# A nanobody at the surface of Cas2

The target is the bacterial CRISPR-associated endoribonuclease Cas2.

Target sequence: MYVIVAYDVGVERVARVLKICRKYLTWVQNSLLEGELTPAQLRRLQQELERAIDLESDTVQFYILPQASVAKRFTLGIVKNEPSQLI

Starting nanobody, numbered sequentially rather than by an antibody scheme: EVQLVESGGGLVRAGGSLRLSCAASLRSPDDIIAGYGWFRQDPGKEREFVAAITAAVGRTSYPDSVKGRFTISKDNARNAVYLQMNNLKPEDTAVYYCAVSQSYSRAAEFYDYWGQGTQVTVSS

Backbone model:
């Protein structure tokens, strides 16, 4: 499955959340990562994030696609990494 | 797509208890649950957050208005979530909705699927 993660977390947790996400996903830009995950890898990512975030103030969004080619992307400005497809 | 079915609502006297249940049916292997939530709504008002539980570890979150009185729990084997409501007050009267999200958030706009709602009425 292809997973896109976007987060908005407190500054004191940002470095830890990014470090967790980069274990599984490719960094696209600030607070946005994506990549191909197995169901087992996604469950591990969820476990680590659930232990790291502040449920009162943080937000983490998951977008699940059956495959990367479903995503169509349009980018303005500088592309830091080359994801497989744009929405 | 996730279908949600709530049960357990009804009429109870102040100080009493009710237990709400919600069963989720996943239609696709791409349907994931990041969290379950309970919300409540009075007519003409926005939905109010009542409780949330994360699907993997089971961390819980409550507003101060229900903390210590309400307990959310889950049964991952059945894709079910429950709300135990103790020491009920007339101000707890509302339609209660269970909801499922592919996000970690307390905000209703991040919940993707909603049940039909179940009425809870607390008489004085």
């Amino acid at each position: 499955m292809y997973v896109i993660v976007a987060y908005d977390v407190g500054v004191e947790r940002v470095a830890r959340v990014l470090k967790i996400c980069r274990k599984y996903l490719t960094w696209v830009q600030n607070s946005l990562l994506e990549g191909e995950l197995t169901p087992a890898q996604l469950r591990r990512l969820q476990q680590e994030l659930e232990r790291a975030i502040d449920l009162e103030s943080d937000t983490v969004q998951f977008y699940i696609l059956p495959q990367a080619s479903v995503a169509k992307r349009f980018t303005l400005g500088i592309v830091k990494n080359e994801p497989s497809q744009l929405i | 797509e996730v279908q949600l079915v709530e049960s357990g609502g009804g009429l109870v006297r102040a100080g009493g208890s009710l237990r709400l249940s919600c069963a989720a049916s996943l239609r696709s292997p791409d349907d994931i649950i990041a969290g379950y939530g309970w919300f409540r709504q009075d007519p003409g008002k926005e939905r109010e957050f009542v409780a949330a539980i994360t699907a993997a570890v089971g961390r819980t979150s409550y507003p101060d208005s229900v903390k210590g009185r309400f307990t959310i729990s889950k049964d991952n084997a059945r894709n079910a979530v429950y709300l135990q409501m103790n020491n009920l007050k007339p101000e707890d009267t509302a339609v209660y909705y269970c909801a499922v999200s592919q996000s970690y958030s307390r905000a209703a706009e991040f919940y993707d699927y909603w049940g039909q709602g179940t009425q809870v009425t607390v008489s004085s």

Every structure and every effect on binding described here is a computed prediction, not a measurement.

## CDR3 and CDR2 around the target's E50

The first mutant changes Y to L at position 104, in CDR3, and its predicted affinity is about that of the starting design. Y104 lies against the target's E50, I53, V60 and F62 and donates a hydrogen bond to E50. Leucine loses that bond but keeps the packing and a main-chain hydrogen bond with V60. It also reaches the target's L49, while the binder's S105 gains a hydrogen bond to the target's T59. These gains may offset the loss, and the starting design remains the incumbent.

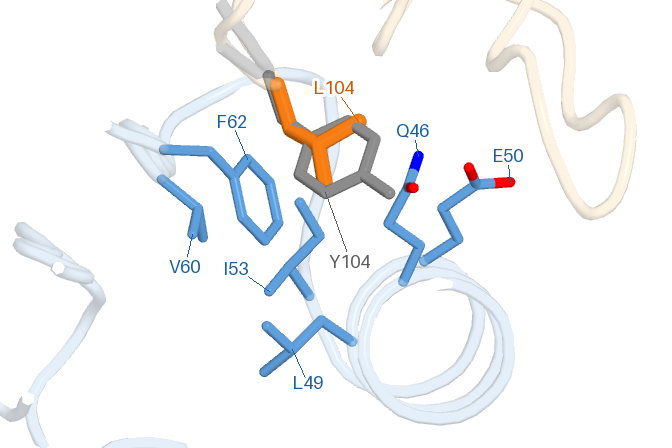
Y to L at position 104, with the old side chain in gray, the new one in orange and target residues, including L49, E50, I53, V60 and F62, in blue. In every panel, a dashed line is a polar contact in that particular model; the text follows the consensus of the predictions, so the two can differ.

With T to A at position 54, in CDR2, the nanobody is expected to be a much weaker binder. Threonine hydrogen-bonds to the target's E50 and touches L55, whereas the alanine mutant cannot be placed reliably on the target. A carboxylate covered by an interface needs donors to replace the water it sheds, so the missing hydroxyl is a likely cause.

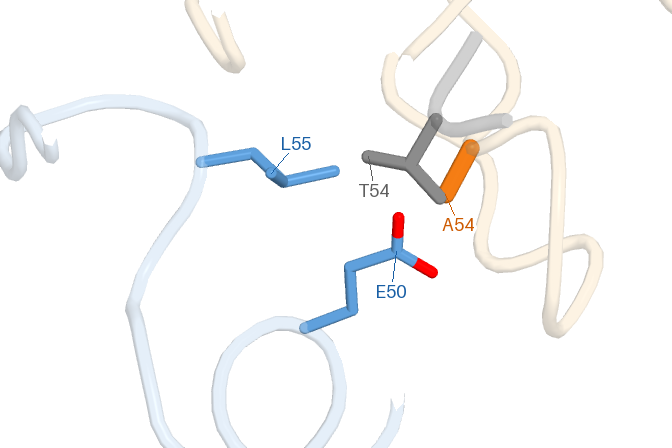
T to A at position 54, with the target's E50 and L55.

Substituting A to S at position 56 leaves predicted affinity essentially unchanged. Serine gives up alanine's contacts with the target's Q46 and Q47 but preserves the hydrogen bond to E50. That bond comes from the binder's backbone, which may be why either small side chain serves. The incumbent keeps its alanine.

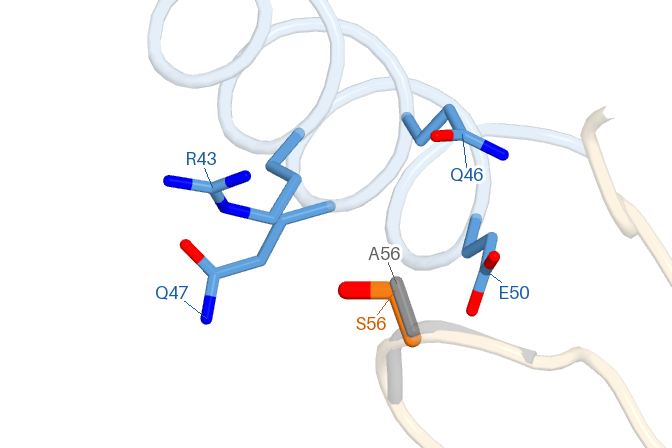
A to S at position 56, with the target's R43, Q46, Q47 and E50.

## CDR3 along the target's loop and strand

Predicted affinity is higher after R to P at position 106. Arginine forms a salt bridge with E56 in a target loop, while proline simply rests against that residue. Two hydrogen bonds also disappear: from the binder's S61 to E56, and between the backbones of the binder's Q102 and the target's F62. The contacts therefore do not explain the gain. Proline may steady CDR3 by restricting its backbone, and a salt bridge open to water is often worth little. This mutant becomes the incumbent.

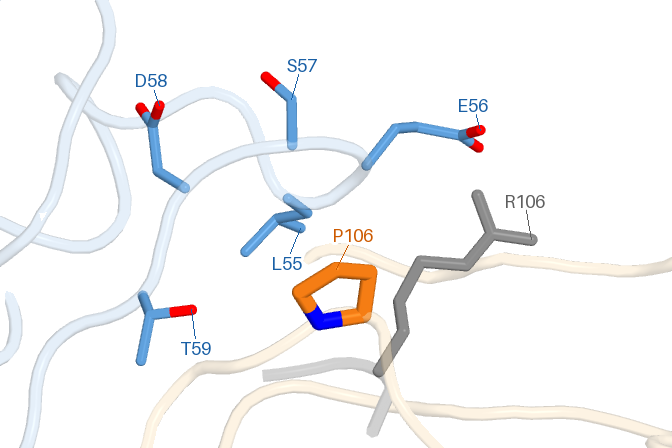
R to P at position 106, with target residues L55 through T59.

The mutant with F to Y at position 110 is expected to bind about as well as the incumbent. Phenylalanine here touches the target's T59; tyrosine covers Q61 too, and the binder's D30 meets the target's P66. These polar strand residues seem to accommodate a hydroxyl without gaining much from it, and F110 stays.

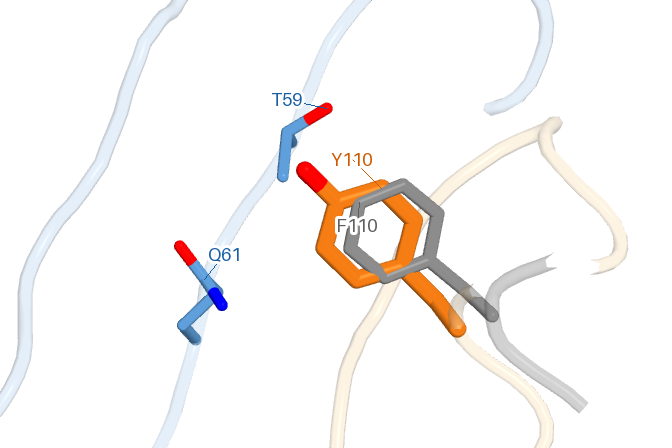
F to Y at position 110, with the target's T59 and Q61.

## Three loops against the helix and strand

V to S at position 57, in CDR2, gives a far lower predicted affinity. Valine sits on the target's helix at Q47, E50 and R51, with its backbone hydrogen-bonded to E50. With serine, no dependable bound arrangement emerges. Even charged and polar side chains have hydrocarbon stems, and valine probably covers these in a way that the smaller, polar serine cannot.

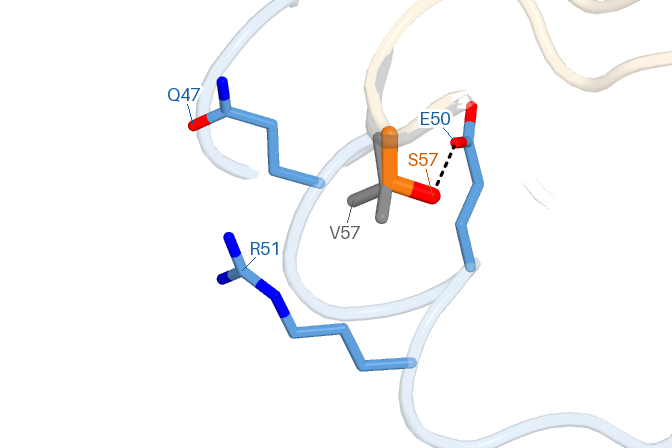
V to S at position 57, with the target's Q47, E50 and R51.

A much weaker binder is expected from S to L at position 103, in CDR3. Serine lies against the target's Q61, and the leucine mutant's position on the target is uncertain. Because the neighbouring Y104 pairs its backbone with this strand, there may be too little room for a bulky side chain.

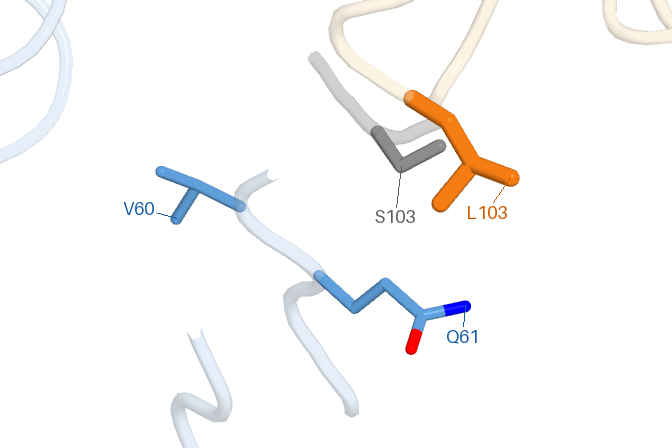
S to L at position 103, with the target's V60 and Q61.

In CDR1, I to R at position 32 lowers predicted affinity sharply. The incumbent's isoleucine nestles against the target's F62 and I64, while the mutant yields no trustworthy complex. The likely difficulty is that this nonpolar patch offers nothing to repay stripping water from arginine's charge.

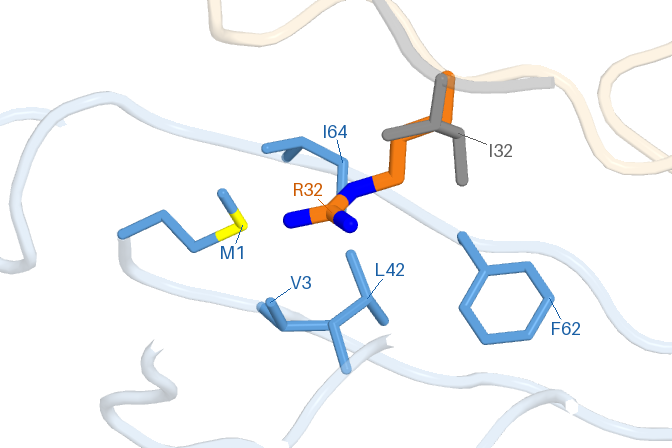
I to R at position 32, with the mutant laid onto the incumbent's pose near the target's L42, F62 and I64.

Changing Y to R at position 104 is expected to make a far weaker binder. In this incumbent, tyrosine hydrogen-bonds to the target's Q46 and E50 and lies against I53, V60 and F62. The arginine mutant has no well-defined binding mode. Although its charge could complement E50, the rest of the site is largely hydrophobic and presumably suits it poorly.

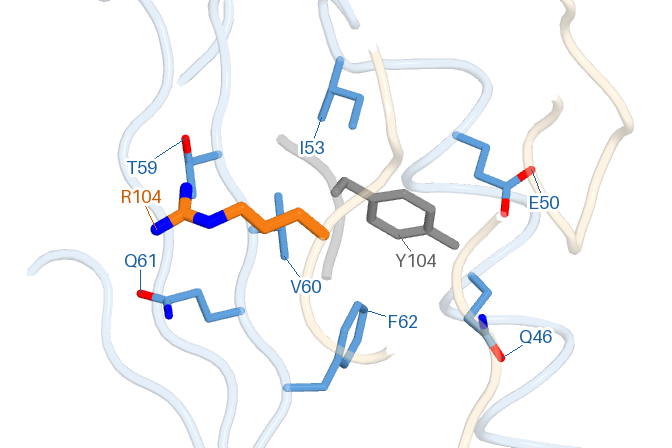
Y to R at position 104, with the mutant laid onto the incumbent's pose near the target's Q46, E50, I53, V60 and F62.

For Y to M at position 104, predicted affinity is much lower. Methionine retains tyrosine's packing partners and main-chain bond and also touches the target's L49. However, the hydrogen bonds to Q46 and E50 are gone, and the binder's I32 loses contact with the target's F62. Leucine gave up the E50 bond without penalty, so lost bonds are unlikely to be the whole explanation; methionine's shape and flexibility may also count. The incumbent still differs from the start only by P106.

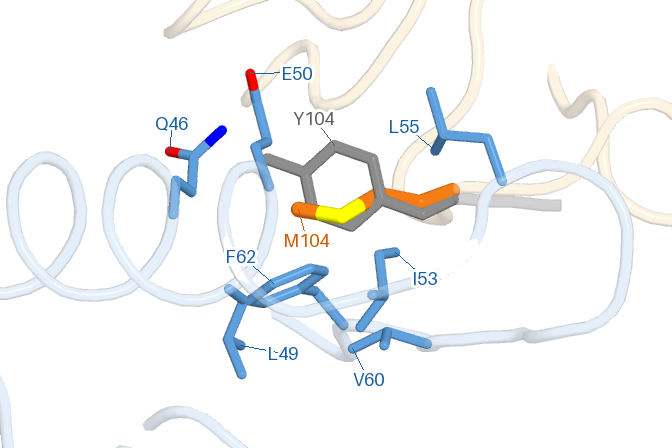
Y to M at position 104, with the target's Q46, L49, E50, I53, V60 and F62.

## CDR1 and CDR3 around the target's Q61 and F62

A to M at position 34, in CDR1, is expected to give a stronger binder. Alanine only grazes the target's Q46 and E50, whereas methionine reaches both Q46 on the helix and F62 on the strand. The binder's I32 relinquishes F62, and its D30 gains contact with the target's P66. The longer nonpolar side chain appears to fill space that alanine leaves empty. M34 joins P106 in the new incumbent.

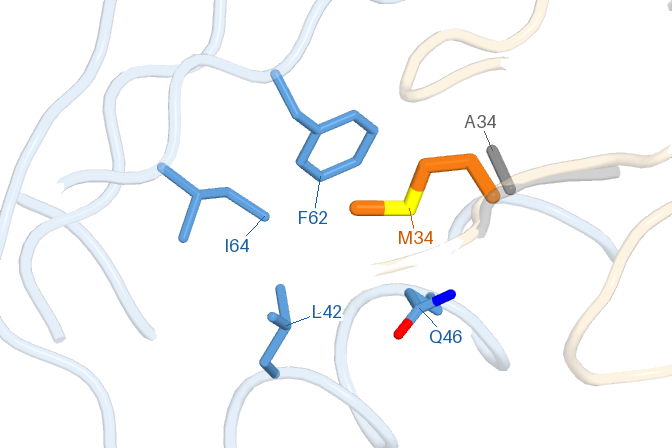
A to M at position 34, with the target's L42, Q46, F62 and I64.

On this background, Y to L at position 104 has lower predicted affinity than the incumbent. Leucine again trades the hydrogen bond to the target's E50 for contact with L49. This time it also loses side-chain packing against V60, although the main-chain bond survives, and nothing is gained elsewhere. That may be why a substitution tolerated in the starting design now carries a cost.

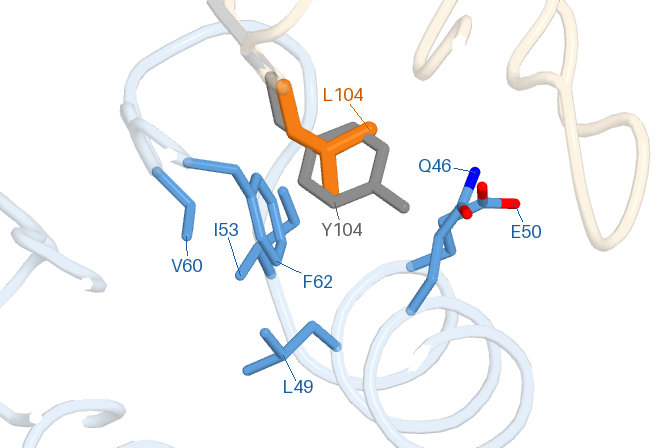
Y to L at position 104, with the target's Q46, L49, E50, I53, V60 and F62.

Repeating F to Y at position 110 makes no appreciable difference to predicted affinity. Both rings lie over the target's T59 and Q61, and the hydroxyl finds no hydrogen-bond partner on the target. Phenylalanine is retained.

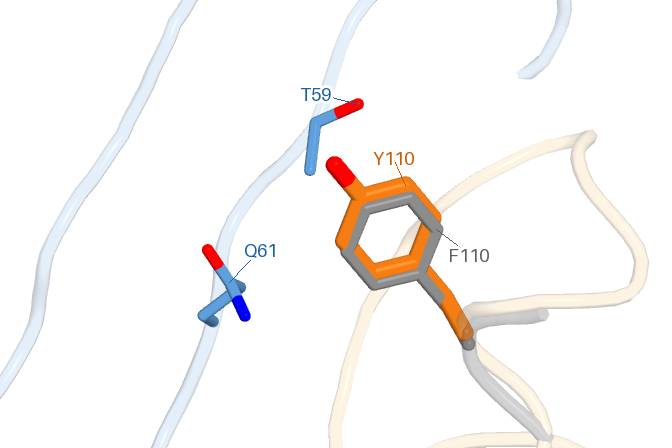
F to Y at position 110, beside the target's T59 and Q61.

The mutant with M to V at position 34 is expected to be a weaker binder. Valine still touches the target's F62 but no longer reaches Q46. The binder's Y104 gains a hydrogen bond to the backbone of Q46, while its S105 loses packing against the target's T59. Valine, like alanine, seems too short to span helix and strand, and methionine stays.

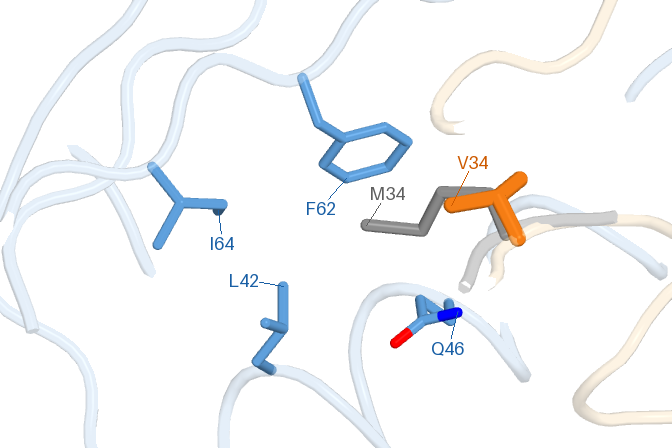
M to V at position 34, with the target's L42, Q46, F62 and I64.

Predicted affinity falls with F to W at position 110. Tryptophan meets the same target residues as phenylalanine, T59 and Q61, so the contacts leave the loss unexplained. Since tyrosine is tolerated, the broader double ring may simply fit less comfortably than a single one.

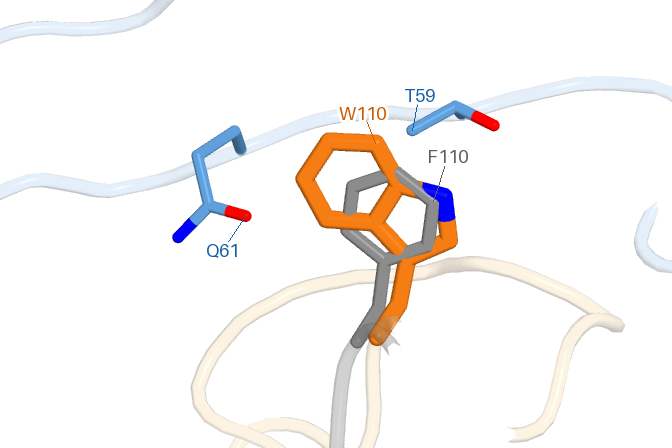
F to W at position 110, with the target's T59 and Q61.

G to L at position 35, in CDR1, raises predicted affinity. Neither residue makes lasting contact with the target, so any explanation is indirect. Leucine may limit the backbone freedom that glycine allows, or pack within the nanobody to support the adjacent M34. The substitution is kept.

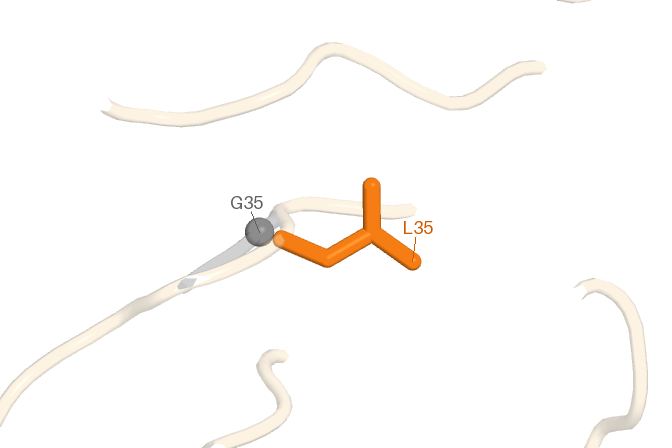
G to L at position 35, with no target residue close enough to be drawn.

## The interface as a whole

The best design overall combines A to M at position 34, G to L at position 35 and R to P at position 106. Its interface is modelled with confidence, and it is expected to be a much stronger binder than the starting nanobody.

Final sequence: EVQLVESGGGLVRAGGSLRLSCAASLRSPDDIIMLYGWFRQDPGKEREFVAAITAAVGRTSYPDSVKGRFTISKDNARNAVYLQMNNLKPEDTAVYYCAVSQSYSPAAEFYDYWGQGTQVTVSS

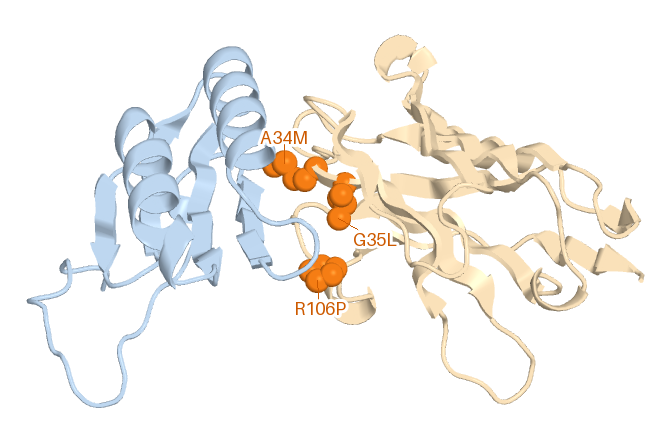
The whole final complex, with the target in pale blue, the binder in pale orange and the side chains that differ from the start as orange spheres.

The predictions favor a binder that surrounds the target's E50 with hydrogen-bond donors and covers the nonpolar surface between helix and strand. In CDR2, that means the hydroxyl of T54, the backbones of positions 56 and 57, a small side chain at 56 and a nonpolar one such as valine at 57. Tyrosine at 104 serves both purposes, bonding to E50 while covering the target's I53, V60 and F62. CDR1 does best with a hydrophobic residue at 32 and methionine's reach at 34, while CDR3 suits a small residue at 103 and a single aromatic ring at 110. Leucine at 35 and proline at 106 are also favored, possibly for shaping the loops.

The predictions disfavor arginine at 32 or 104, extra bulk at 103 or 110, a shorter side chain at 34, and loss of the hydroxyl at 54 or the nonpolar cover at 57. Aliphatic replacements for Y104 are also best avoided, since even leucine holds its predicted affinity in only one of the two backgrounds tried.